The target was a HicB-like antitoxin domain-containing protein from Dethiosulfovibrionaceae.

Target sequence: MNKVPYYTYPAVFYPDGDGWSVEFPDLENCFTSADSLEEALIEAQSILEDCMYFREVQKDEIPEPTDVDTIVPPEGGLVQRVVADMGPTRRAWSKKSVKKTLTVPSWMEEELKKHEDINVSFILQEAIKKELNIKEPSL

Starting nanobody, numbered sequentially along the chain: QLQLVESGGGLVQAGGSLRLSCTASGSTKSMGWFRQGPGKEREFVAVILGSMDVLYYVDSVKGRFTISRDNAKNTLYLQMNSLKSEDTAVYYCAAAKQIKNILAWWGKGTRVTVSS

Predicted starting complex, target first:
């Protein structure tokens, strides 16, 4: 299965209650909502990226996009192409780990042995993020 | 900063049930459960995407596990039924607060051991 860098699908945006709903005519189980159109445009990209990621990993059908010009939106709504950027999306969902060989004082190892449920890798990751003053935006 | 705290793990016999909970310190857009079994890479188990709760499950748990959440309590659940020895793993809760940071925040994990 070849991994493509982008998908583009038409999305229908329409007023719904006090907010906006988003649907993708070509994609079952791919929809979201937001409090404003501006937020809905942003949310549409995010939900499309995630939906396409799961279609890839679960080997579900990836249909050809419908021509945007053939879609008639509901009253007050609009149709727009939405682009999924799959590189960052796949990295965010697919956690790859790199093995690091480290040393700790012997007393610390002895204390860790008393607590089988401690996740040393998690503690290390949080400490590194704090020390580097970073958020984990793409992982 | 979002904090995620898992609970509900433990020892259970094969065929049994267990319910995991994960409480977030604030509202979230997407949440999910991942697991890492002995000698295995971390794999996704189930996810809830976006405000309309689009759901995905890994094939091995379909029909046995149910993911849900209670937005009023900022709490994610995983109901695990018909447990098998291969479900033994550390289960991690993950969440995204912002659109561009898909599953950026992780809990420390809760251990589930399924005995035969």
């Amino acid at each position: 299965m070849n991994k493509v860098p982008y998908y583009t699908y038409p999305a229908v945006f329409y007023p719904d209650g006090d907010g906006w709903s988003v649907e993708f005519p070509d994609l079952e189980n791919c929809f979201t909502s937001a409090d404003s159109l501006e937020e809905a445009l942003i949310e549409a990209q995010s939900i499309l990226e995630d939906c396409m990621y799961f279609r890839e990993v679960q080997k579900d059908e990836i249909p050809e996009p419908t021509d945007v010009d053939t879609i008639v939106p509901p009253e007050g709504g609009l149709v727009q192409r939405v682009v999924a950027d799959m590189g960052p999306t796949r990295r965010a969902w697919s956690k790859k780990s790199v093995k690091k060989t480290l040393t700790v004082p012997s007393w610390m190892e002895e204390e860790l042995k008393k607590h089988e449920d401690i996740n040393v890798s998690f503690i290390l990751q949080e400490a590194i993020k704090k020390e580097l003053n970073i958020k984990e935006p793409s992982l | 900063q979002l904090q995620l705290v898992e609970s509900g793990g433990g020892l259970v016999q094969a065929g049994g049930s267990l319910r995991l909970s994960c409480t977030a310190s604030g509202s979230t857009k997407s949440m999910g459960w991942f697991r890492q079994g002995p000698g295995k890479e971390r794999e996704f188990v189930a996810v809830i995407l976006g405000s309309m709760d689009v759901l995905y499950y890994v094939d091995s748990v379909k029909g046995r596990f149910t993911i849900s959440r209670d937005n009023a309590k900022n709490t994610l659940y995983l109901q695990m039924n018909s447990l098998k020895s291969e479900d033994t793993a550390v289960y991690y809760c993950a969440a995204a607060k912002q659109i561009k940071n898909i599953l950026a925040w992780w809990g420390k994990g809760t251990r589930v051991t399924v005995s035969s």

All structures and changes in binding described here were predicted, not measured.

In the first mutant, the nanobody's Tyr56→Ser, computed binding fell sharply. Tyr56 had rested against Cys51 and Phe54 on a target helix, and with serine no reliable complex was modelled. Serine was probably too small and polar to cover that hydrophobic patch.

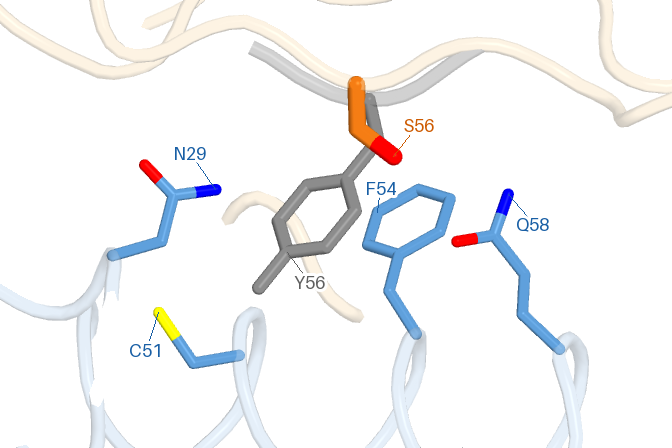
Tyr56→Ser laid onto the parent's pose, with the old side chain gray, the new one orange and target Asn29, Cys51, Phe54 and Gln58 blue. Throughout, dashed lines are the polar contacts of just the one model drawn; the description keeps to bonds found in a majority of the models.

Leu49→Arg with Met52→Asp also sent computed binding far down. Leu49 had touched target Ile47, Asp50, Phe54 and Trp93, while Met52 lay along the target's Phe31–Ser33 strand. The mutant could not be placed reliably, suggesting that charge was unwelcome at one or both sites.

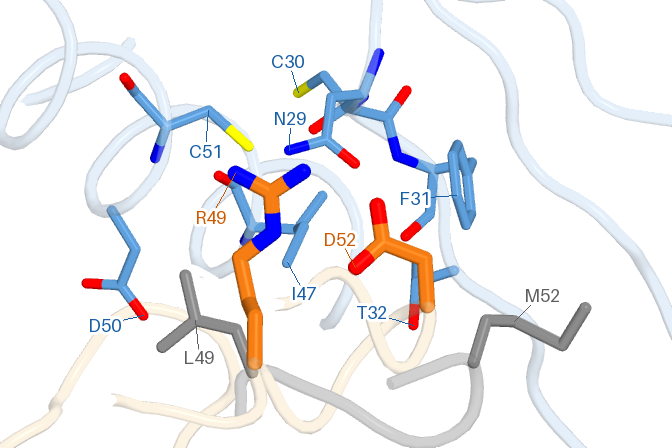
Leu49→Arg and Met52→Asp on the parent's pose, with target Phe31, Thr32, Ile47 and Asp50.

With Met52→Leu and Tyr56→Phe, computed binding went up. Both residues kept their partners, so the tyrosine hydroxyl appeared dispensable. The pose shifted, moving binder Ile99 from target Ile42 to Ile47 and breaking contacts with target Asn119 and Phe122. These changes did not clearly explain the gain, and neither substitution could be credited alone. This mutant became the parent.

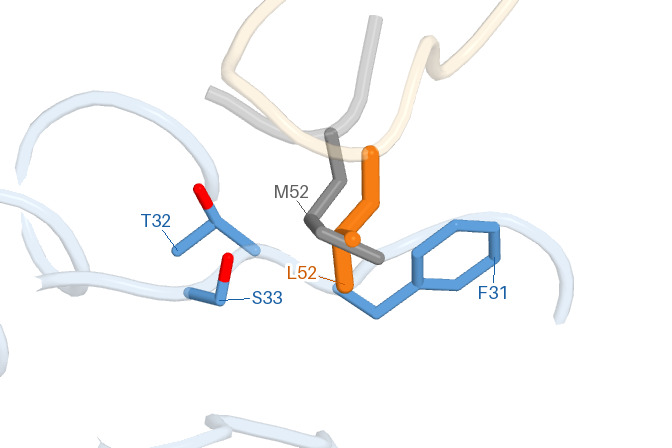
Met52→Leu beside target Phe31, Thr32 and Ser33.

Val54→Ser lowered computed binding. Valine had nestled among target Asn29, Phe31 and Ile47. In a shifted pose, serine hydrogen-bonded to the backbone of the first two but no longer reached Ile47. Polar groups must shed water to pair, and the new bonds apparently did not repay the lost hydrophobic contact.

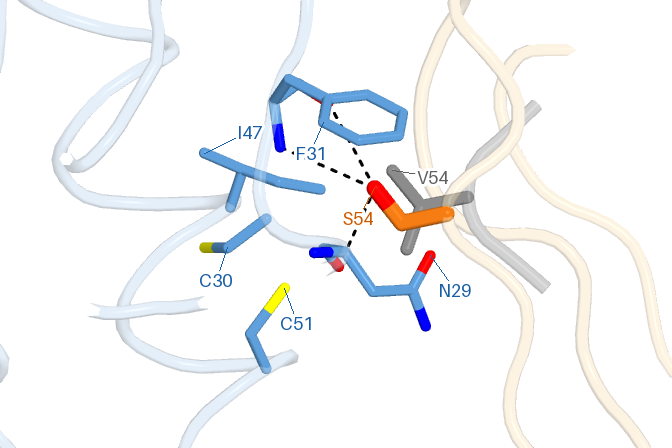
Val54→Ser with target Asn29, Phe31 and Ile47.

Combining Val54→Leu with Gln98→Tyr brought a large drop in computed binding. Leucine retained target Phe31 and Ile47 but lost Asn29, which also lost its hydrogen bond to the backbone of binder Leu55 as the pose moved. Binder position 98 had no lasting contact before or after. Extra bulk at 54 was thus the likelier cause, though it was not isolated.

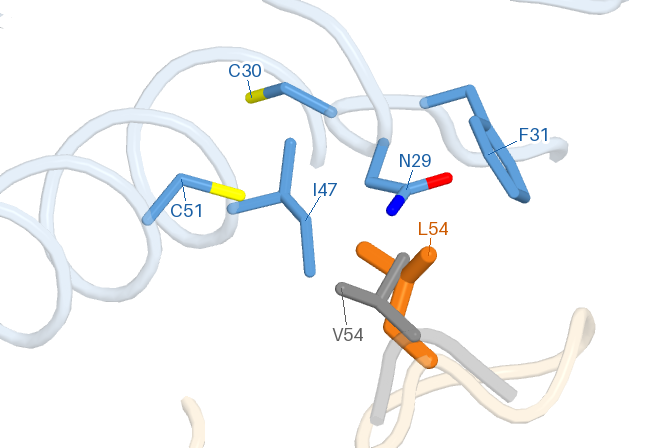
Val54→Leu with target Asn29, Phe31, Ile47 and Cys51.

Ala96→Ile raised computed binding greatly. Alanine had made no consistent contact, whereas isoleucine reached Ala92 and Trp93 on a target helix, plausibly filling a gap beside the indole ring. The pose adjusted: binder Ser30 met target Trp93 and hydrogen-bonded to target Asp50, while binder Ile99 came away from the surface. Ile96 was carried forward in the new parent.

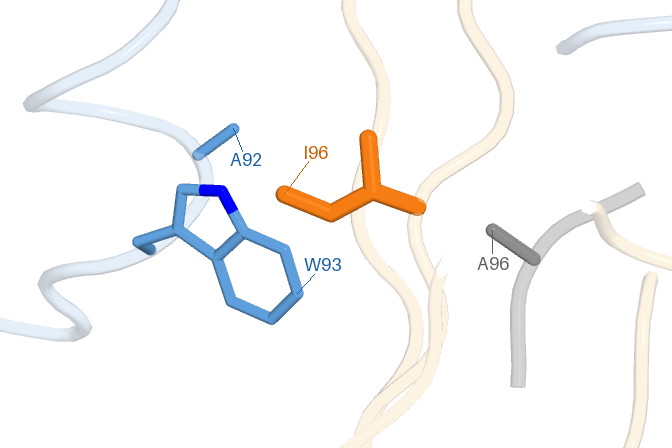
Ala96→Ile beside target Ala92 and Trp93.

After Ile96→Phe and Leu103→Ile, computed binding went down. Phenylalanine still met target Ala92 and Trp93. Leu103, however, had leaned on target Glu136 and Pro137, and isoleucine only grazed Lys135 and Pro137. A hydrogen bond from binder Gln98 to target Ser46 also disappeared. Either a poorer fit of the rigid ring or looser packing at 103 could have been responsible.

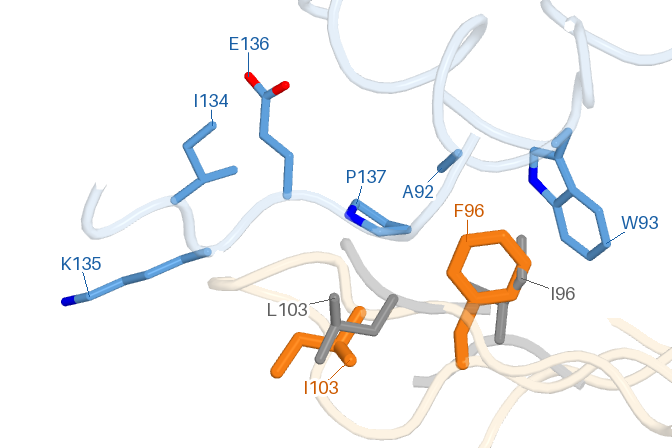
Ile96→Phe and Leu103→Ile with target Ala92, Trp93 and Ile134–Pro137.

The pair Ser30→Ala and Phe56→Met cut computed binding steeply. No dependable pose emerged. Alanine lacked the hydroxyl that had bonded to target Asp50, and methionine offered a flexible chain where a flat ring had met target Cys51 and Phe54. Together with Tyr56→Ser, this suggested a need for an aromatic residue at 56, although the substitution at 30 may have contributed.

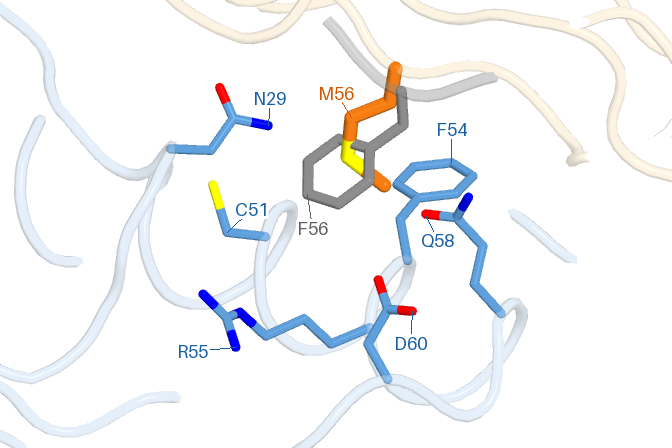
Phe56→Met on the parent's pose, with target Cys51, Phe54, Arg55 and Gln58.

For Met31→Ile with Gly50→Lys, computed binding was far below the parent's. Met31 had only brushed target Trp93, and Gly50 had lain just within reach of target Thr32 and Ile47. The mutant's placement was uncertain. A long, charged side chain may have found no room where glycine sat, or the branched isoleucine may have disturbed the binder's own packing.

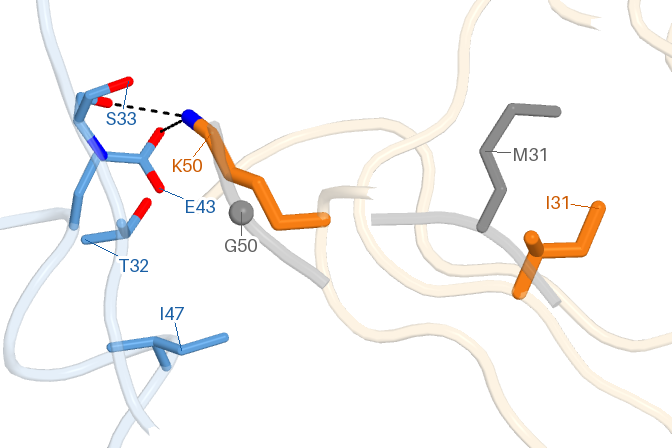
Gly50→Lys and Met31→Ile with target Thr32, Ser33, Glu43 and Ile47.

Ser30→Asn with Gly50→Glu likewise drove computed binding far down. The nanobody adopted a different pose, in which neither new residue held on to the target, and the serine's contacts with target Asp50 and Trp93 were gone. Both charges had now fared poorly at 50, hinting at a lack of space, but neither was tested alone.

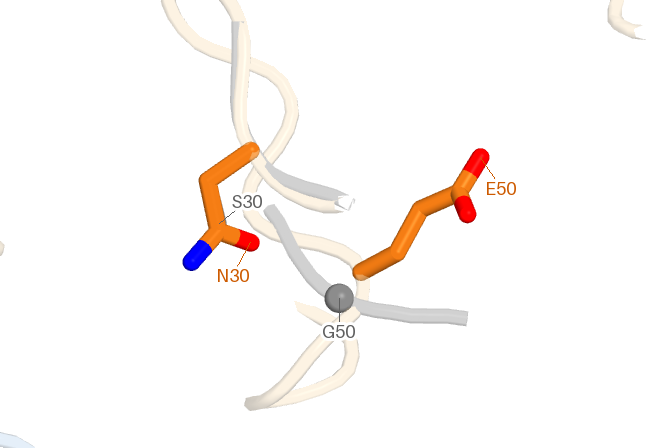
Ser30→Asn and Gly50→Glu, with the parent laid onto the mutant's pose.

When Val54→Leu was paired with Ile99→Leu, computed binding fell heavily. No trustworthy complex was obtained. Ile99 had no persistent contact in the parent, whereas Val54 fitted against target Asn29, Phe31 and Ile47. A second large loss involving Leu54 strengthened the inference that this site was too tight for leucine.

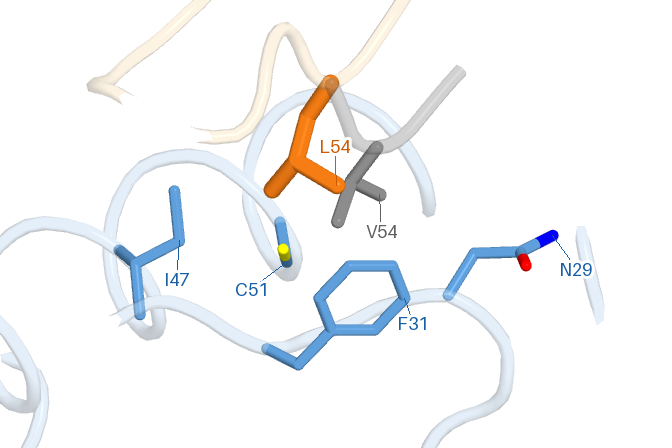
Val54→Leu among target Asn29, Phe31, Ile47 and Cys51.

Leu103→Met left computed binding essentially unchanged. Methionine stayed against target Pro137 and gave up Glu136, so the latter contact seemed to matter little. The parent kept its leucine.

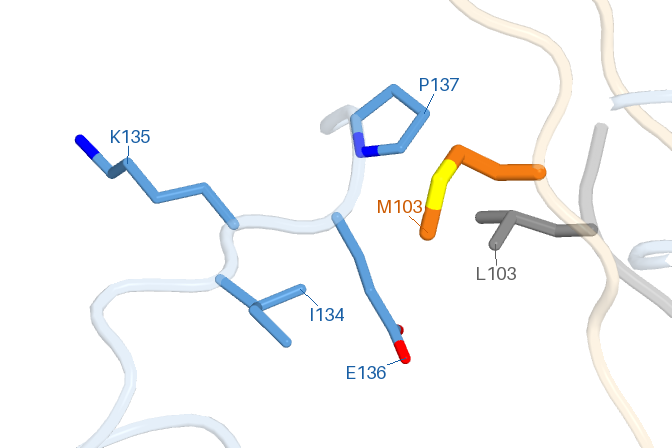
Leu103→Met beside target Ile134–Pro137.

Ile99→Ser together with Ile102→Val moved computed binding up. Where isoleucine had lacked a stable partner, Ser99 hydrogen-bonded to Glu43 and Ser46, a polar stretch of target helix that plausibly suited a hydroxyl. Val102 kept target Pro88 but lost Thr89. Binder Lys29 switched its salt bridge from target Glu43 to Asp50 and bonded to Ser46, while binder Ser30 released Asp50. The rearranged polar network may have supplied the gain, though the substitutions were not separated. Both passed into the parent.

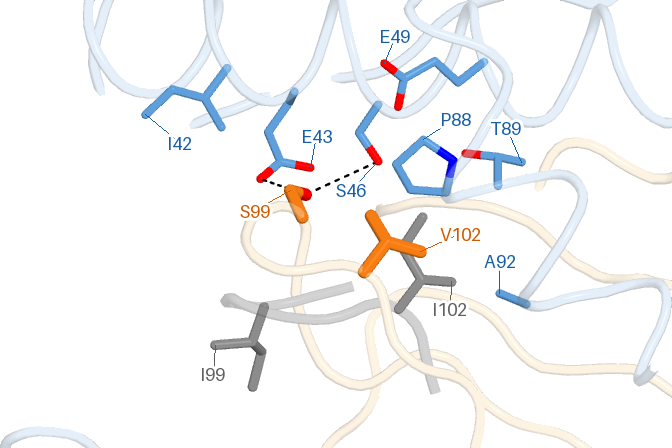
Ile99→Ser and Ile102→Val with target Glu43, Ser46, Pro88 and Thr89.

On this parent, Val54→Ser again reduced computed binding. Serine once more bonded to the backbone of target Asn29 and Phe31 at the expense of Ile47, and the backbone bond from binder Leu55 to target Asn29 broke. The repeat supported a preference for nonpolar packing here.

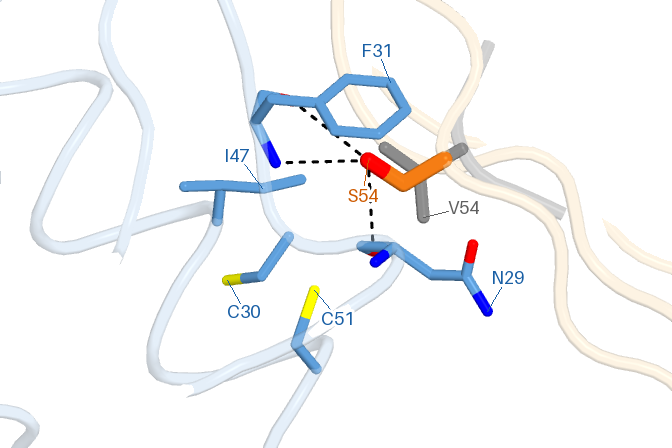
Val54→Ser near target Asn29, Phe31, Ile47 and Cys51.

With Leu55→Gln, computed binding held about level. The hydrogen bond to target Asn29 survived, as might be expected of one made by the binder's main chain. The substitution was not retained.

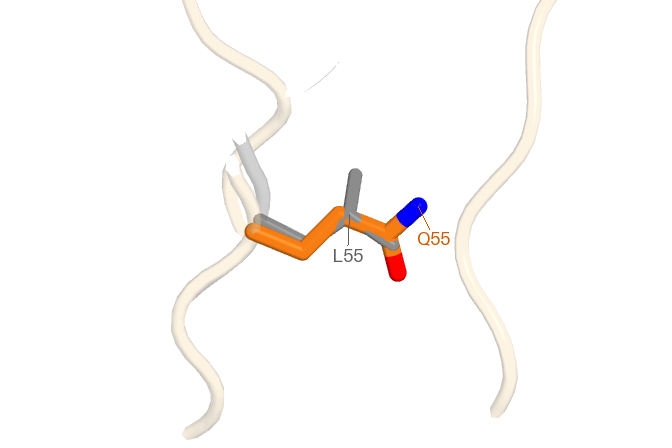
Close-up of Leu55→Gln in the nanobody.

The best design of the series carried Met52→Leu, Tyr56→Phe, Ala96→Ile, Ile99→Ser and Ile102→Val. Its computed binding stood far above that of the start, and its interface was modelled with confidence.

Final sequence: QLQLVESGGGLVQAGGSLRLSCTASGSTKSMGWFRQGPGKEREFVAVILGSLDVLFYVDSVKGRFTISRDNAKNTLYLQMNSLKSEDTAVYYCAAIKQSKNVLAWWGKGTRVTVSS

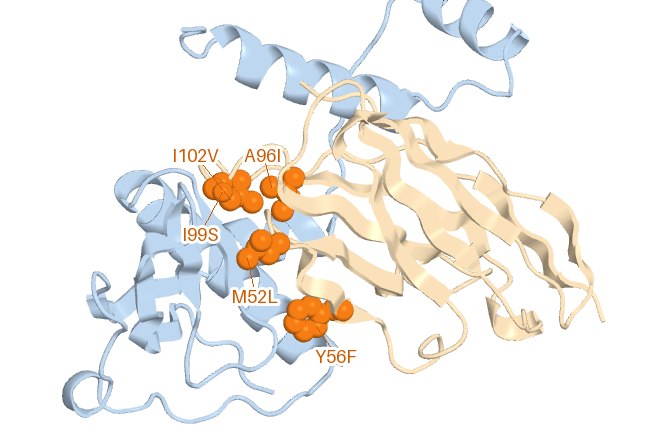
The whole final complex, with the target pale blue, the binder pale orange and side chains that differ from the start as orange spheres.

Overall, the predictions favored a closely fitted hydrophobic face bordered by polar contacts. They preferred an aromatic ring at binder position 56 against target Cys51 and Phe54, with binder Phe34, Phe44, Val47 and Leu49 also gathered around that phenylalanine. Isoleucine suited position 96 against target Trp93, and compact valine suited 54 among target Asn29, Phe31 and Ile47. Along the target's Phe31–Ser33 strand, the best design placed a nonpolar Leu52 beside a hydrogen-bonding Ser51, while its Lys29 and Ser99 answered the polar row of target Glu43, Ser46 and Asp50.

The binder tolerated glutamine at 55 and methionine at 103. The predictions argued directly against serine at 54 or 56. On the less certain evidence of paired substitutions, they also discouraged leucine at 54, methionine at 56, phenylalanine at 96, charges at 49 and 52, loss of the hydroxyl at 30, and long charged side chains in place of Gly50.